Engineer: The target is a LysR substrate-binding domain-containing protein: MPPLFISLPVVASSNYLQEKDVPVSINDLDKHSLIGMRISSDHGTELPWEFLQAGKMVKYHPHSQFMINNHLRKQAALDGLGITWLARSSVEQELASAQLVELLAEFAITYDSFYLYYPSRKGHSNVFKLIIDLLKCE

The starting minibinder is: SPPPLDFRLTLIYEDKDGGGKYIFKLSIPDNFDPDNPDHRRKLKLVLAEFLEQVVYFYRYSGDRNPRVEIFAEEDDDGNVIFTVRFRR

Predicted structure:
């Protein structure tokens, strides 16, 4: 069974980037407004961002101005509040329309060790079939 | 204006012994229409959030490239249960 490919770009709106230096290195992110993600019930835990640099996986620990759960990070980026790191599948339309711009693309990471399994012989609801299709097409 | 969709994604089990098992429950609102493009887009965003949380635990679960196995199943109430295991 082929793996899922999960890509997480770094993005910002064109409006945020107006009159700012575009980051060219991972550490340039320290000069920018960052929109981080809080994971789990731990109020202080922020998701580290991950990149591929010279064939190595590199963690970046943002000092975010905003820490937001869920899909609201996308809207905050669209509103010009800063730079965020999120699943490419959630922003494909905004990247195509240039409402969001990918940054640090040469360091972007794609995970390829994720495998999806599901029962093949049970009657599945239409919603379940759609969920499987959406996960496999990303 | 269409009624709001209220998907709920909850981490309902976390293996604290280093076994690398996590279980997520995705509750599907009764008014979800799989033929509605706006509904599909909102579901896609929730699934992206799920995968982002798996990436978080993937990076905190070990120091090598573990195989991540996601098992998806419906429960009797129409929720989707994701059982996630990190393996060598």
């Amino acid at each position: 069974m082929p793996p899922l490919f999960i890509s997480l770009p770094v993005v910002a709106s064109s409006n945020y980037l107006q009159e700012k230096d575009v980051p060219v290195s991972i550490n340039d992110l320290d000069k920018h407004s960052l929109i981080g993600m809080r994971i789990s019930s731990d109020h202080g835990t922020e998701l580290p961002w991950e990149f591929l640099q010279a064939g190595k996986m590199v963690k970046y620990h943002p000092h975010s101005q905003f820490m937001i759960n869920n899909h609201l990070r996308k809207q905050a980026a669209l509103d010009g509040l800063g730079i965020t790191w999120l699943a490419r599948s959630s922003v494909e339309q905004e990247l195509a329309s240039a409402q969001l711009v990918e940054l640090l693309a040469e360091f972007a990471i794609t995970y390829d060790s994720f495998y999806l399994y599901y029962p093949s012989r049970k009657g599945h609801s239409n919603v379940f079939k759609l969920i499987i299709d959406l996960l496999k097409c990303e | 204006s269409p009624p709001p969709l209220d998907f709920r994604l909850t981490l309902i089990y976390e293996d604290k012994d280093g076994g690398g098992k996590y279980i997520f429950k995705l509750s599907i609102p009764d008014n979800f229409d799989p033929d509605n493009p706006d509904h599909r887009r909102k579901l896609k965003l929730v699934l992206a959030e799920f995968l982002e949380q798996v990436v978080y635990f993937y990076r905190y679960s070990g120091d090598r490239n573990p195989r991540v196995e996601i098992f998806a199943e419906e429960d009797d109430d129409g929720n989707v249960i994701f059982t996630v295991r990190f393996r060598r």

Where do they meet?

Analyst: All structures and binding changes here are computed, not measured. The binder's helix runs from a hydrophobic patch around target L130, I131 and L134 toward target Y111 and F114, with binder E52 forming a salt bridge to target R73. A binder strand pairs with the backbone of target S113, Y115 and Y117.

Engineer: What happens to affinity when the binder takes on L43W/V80F?

Analyst: Predicted affinity falls sharply. On the helix, W43 loses target L130, while strand residue F80 adds target V127. The patch may not accommodate this much bulk, though neither change is tested alone. The start remains the incumbent, our best so far.

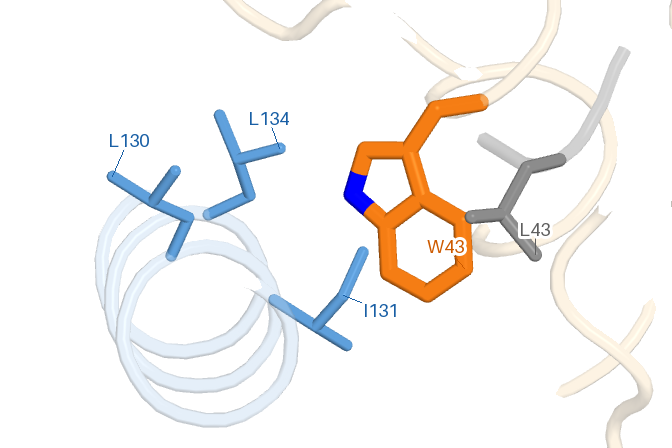
L43W beside target L130, I131 and L134, with the old side chain gray, the new orange and target residues blue. Throughout, dashed lines are the polar contacts of just the one model drawn; a bond that most other predictions lack is treated as absent in the text.

Engineer: How would binding shift with N36D/F57L?

Analyst: It is predicted to stay put. Binder loop position 36 has no lasting target contact either way, and helix position 57 gives up only a glancing touch on target I39. Neither change is kept.

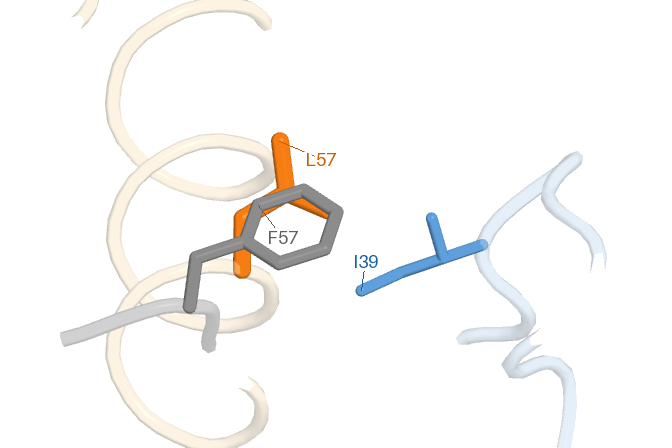
F57L near target I39.

Engineer: How would T10E/F57L fare against the incumbent?

Analyst: On par, by prediction. Binder strand position 10 stays off the target, and losing the brush with target I39 again appears harmless. The incumbent stays.

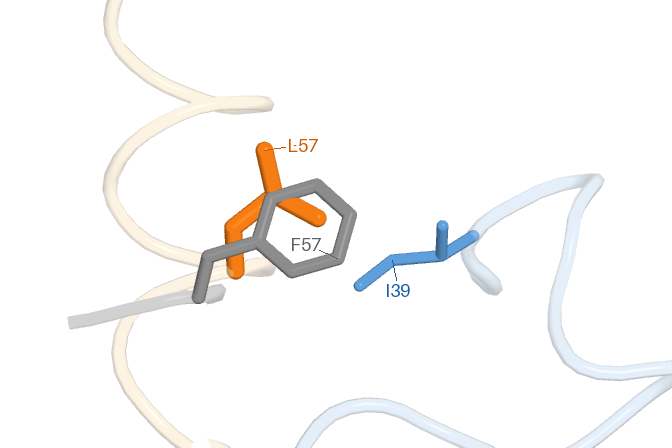
F57L shown with target I39.

Engineer: Does R41Q/Y56A retain, exceed or fall short of the incumbent's binding?

Analyst: Its predicted binding exceeds it. On the helix, Q41 only grazes target Q93, where arginine made a hydrogen bond. A56 keeps target L47 but sheds the tyrosine's packing against target I39, T45 and P48. These lost contacts don't explain the gain. Both changes carry forward.

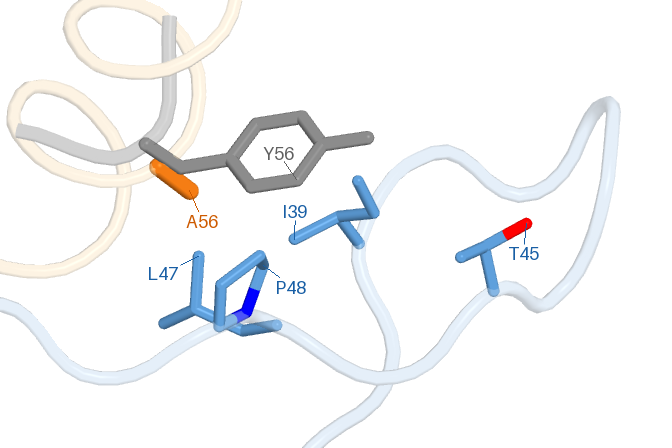
Y56A among target I39, T45, L47 and P48.

Engineer: What does L45R/L51V do to affinity?

Analyst: Modelled affinity falls. Helix position 45 trades packing on target S90 for a positive charge near target K74. The shorter V51 keeps target I6 but loses L135 and E138. Repulsion and poorer packing could both contribute.

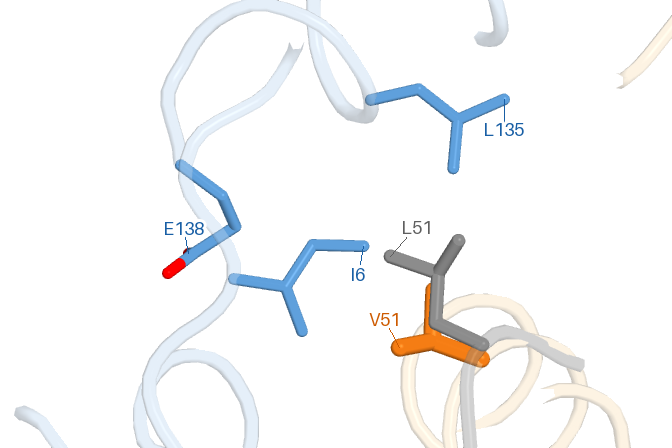
L51V with target I6, L135 and E138.

Engineer: How would binding respond to R59F/I70Y?

Analyst: It is expected to weaken greatly. Helix residue F59 reaches beyond target P48 to L47, E50 and K59. Binder Y70 preserves the strand pairing and adds packing on target L4, F114 and Y115. The rings may fit awkwardly, but the contacts alone don't account for the drop.

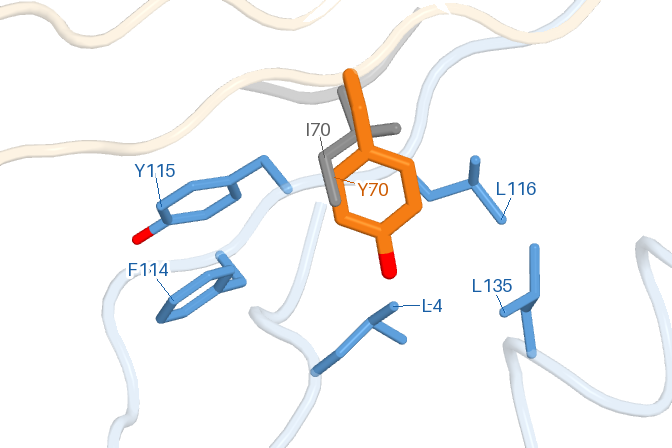
I70Y beside target L4, F114, Y115 and L116.

Engineer: Were the binder to carry L47W/R67K, how would it compare?

Analyst: Likely worse, the prediction says. On the binder's helix, W47 keeps target L135 but loses I131 and L134, suggesting leucine fits that patch better. Strand residue K67 loses arginine's hydrogen bond to target Y117, although binder E69 picks one up.

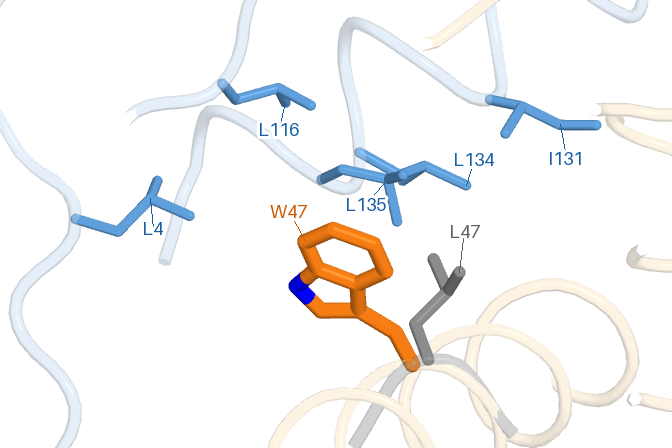
Binder L47W against target I131, L134 and L135.

Engineer: Where does F32H/K44F stand against the incumbent?

Analyst: Its computed binding falls short. Loop residue H32, more polar than phenylalanine, loses target L130. Helix residue F44 gains target L134 but cannot keep lysine's salt bridge to target E92. Either loss could matter.

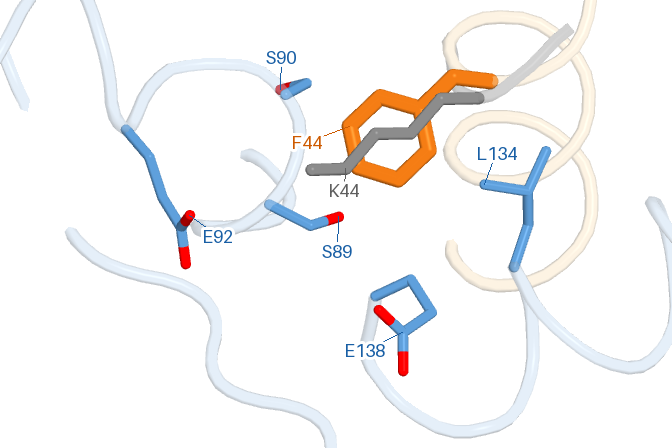
K44F near target S89, E92 and L134.

Engineer: What happens to affinity with K42R/E74Y?

Analyst: Predicted affinity holds steady. Helix position 42 still has no stable target contact. Strand residue Y74 replaces hydrogen bonds to target S125 with packing and keeps target F128, perhaps an even trade. The incumbent stays.

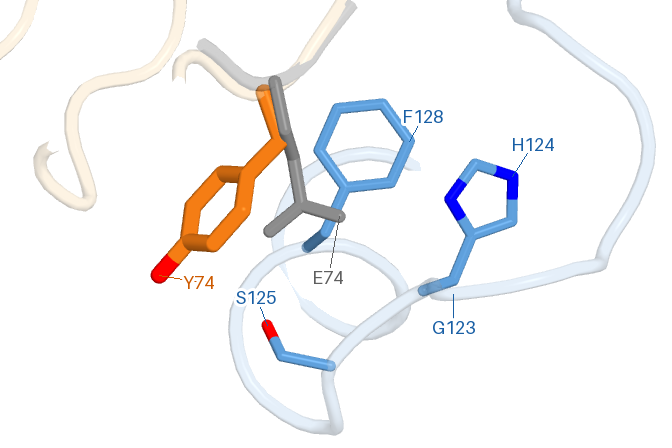
E74Y alongside target S125 and F128.

Engineer: Would binding shift with R40F/Y58H?

Analyst: No real shift is expected. On the helix, F40 keeps target L130 and adds L134, while H58 lies against target Y111 as tyrosine did. Both positions seem to tolerate these rings, but neither change is kept.

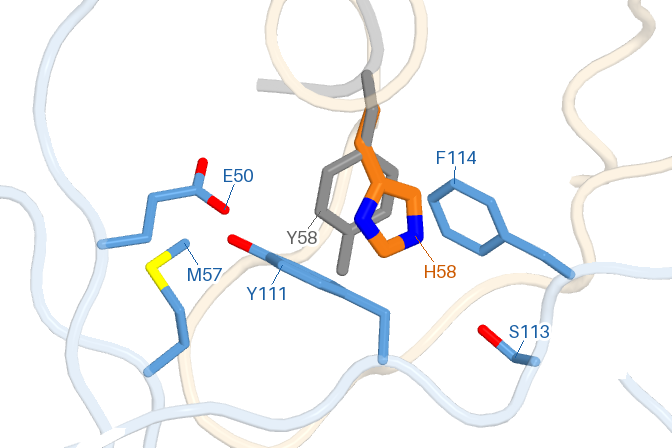
Y58H near target Y111, S113 and F114.

Engineer: How would a step to R59Q/A72W fare?

Analyst: Worse than the incumbent, as modelled. Binder Q59 gains hydrogen bonds to target K59 and the P48 backbone. Strand residue W72 spreads beyond target F128 onto L116, Y118, I131 and I132. Yet binder P66 and E74 each lose a hydrogen bond, to target S113 and S125 respectively, so the tryptophan may be displacing the strand.

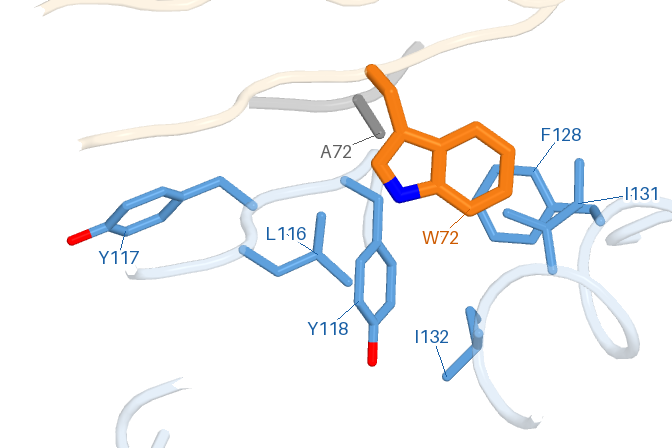
A72W among target L116, Y118, F128, I131 and I132.

Engineer: Does K42R/E52R match, beat or trail the incumbent?

Analyst: It trails far behind in predicted binding. Binder R42 now touches target H71. R52 packs against target L8, L47 and W85, giving up glutamate's salt bridge to target R73 and hydrogen bond to the A87 backbone. K42R was tolerated in an earlier step, making the charge reversal the likelier cause.

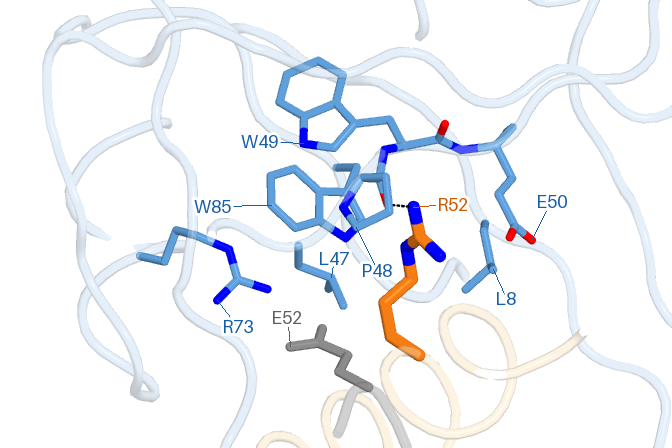
E52R with target L8, L47, R73 and W85.

Engineer: What becomes of affinity with E52V/V80I?

Analyst: Computed affinity falls. Binder I80 touches target F128 and I131 as valine did. V52 meets target M37 but can make neither of glutamate's polar interactions, again suggesting that this site prefers an acid.

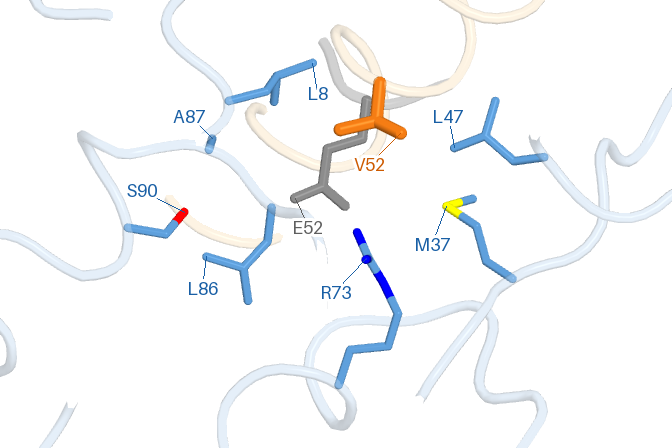
E52V near target M37, R73 and A87.

Engineer: How would binding move with R67Q/A72D?

Analyst: It is predicted to weaken drastically. The binder cannot be placed reliably, so its new contacts are unknown. Previously, binder R67 hydrogen-bonded to target Y117 and A72 rested against target F128. Burying aspartate's charge in that hydrophobic spot would plausibly be costly.

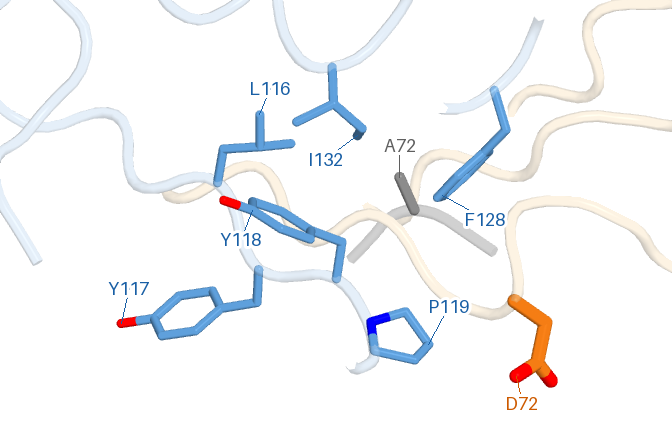
A72D laid onto the incumbent's pose, near target L116, Y117 and F128.

Engineer: Were the binder to carry K42L/V55F, how would it fare?

Analyst: Better than the incumbent, by prediction. Binder L42 makes no persistent target contact. At helix position 55, valine touched target L8 and Y111, and phenylalanine also reaches target L47, W85 and F114. Filling this aromatic, hydrophobic pocket is the likelier explanation, though that change isn't isolated. Both carry forward.

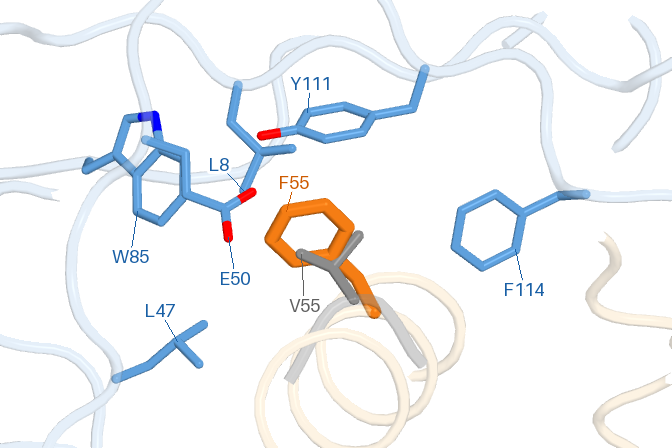
V55F among target L8, L47, W85, Y111 and F114.

Engineer: Does V54I/Y60E retain, exceed or fall short of that binding?

Analyst: Its modelled binding falls far short. On the helix, I54 still touches target F114. E60 keeps target I39, loses T45 and swaps a hydrogen bond with target D42 for one with S40. An acid near D42 may be unfavorable, and binder R59 also ends up near the positive target K59.

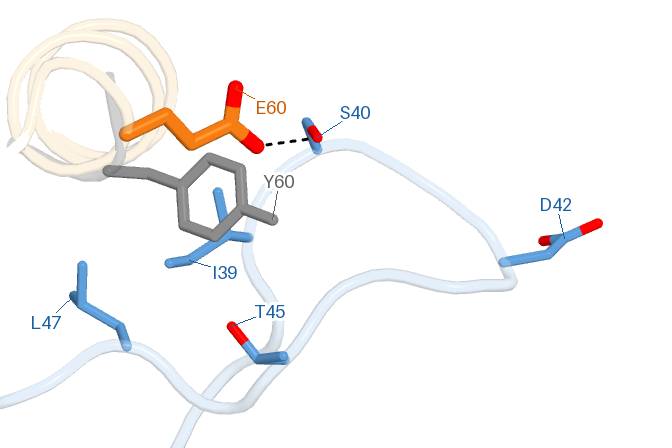
Y60E beside target I39, S40, D42 and T45.

Engineer: Which design comes out best?

Analyst: The one carrying R41Q/K42L/V55F/Y56A, with a confidently modelled interface and far better predicted binding than the start: SPPPLDFRLTLIYEDKDGGGKYIFKLSIPDNFDPDNPDHRQLLKLVLAEFLEQVFAFYRYSGDRNPRVEIFAEEDDDGNVIFTVRFRR

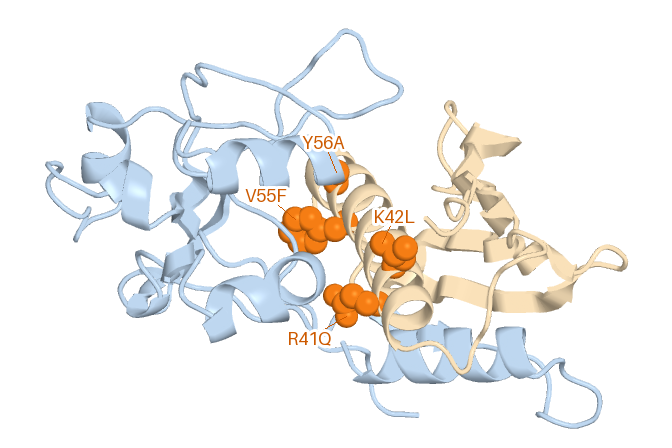
The final complex, target pale blue and binder pale orange, with the R41Q/K42L/V55F/Y56A side chains as orange spheres.

Engineer: So what does this target want from a binder?

Analyst: Changes came in pairs, so individual preferences are inferred. The predictions favor a helix with E52 facing target R73, K44 facing target E92, and F55 filling the pocket by target W85, Y111 and F114. They favor leucines at binder 43, 47 and 51 along the patch from target L130 to L135, and tyrosine at binder 60, while alanine suffices at 56. On the strand, they favor V68, I70 and a small, uncharged A72, pairing backbones with target S113, Y115 and Y117. Binder positions 10, 36, 42 and 57 look tolerant.

They disfavor losing the acid at binder 52, placing positive charge at 45 or negative charge at 60 or 72, and putting large aromatics at 43, 47, 70, 72 or 80. Extra bulk seems to help only where the target has room for it.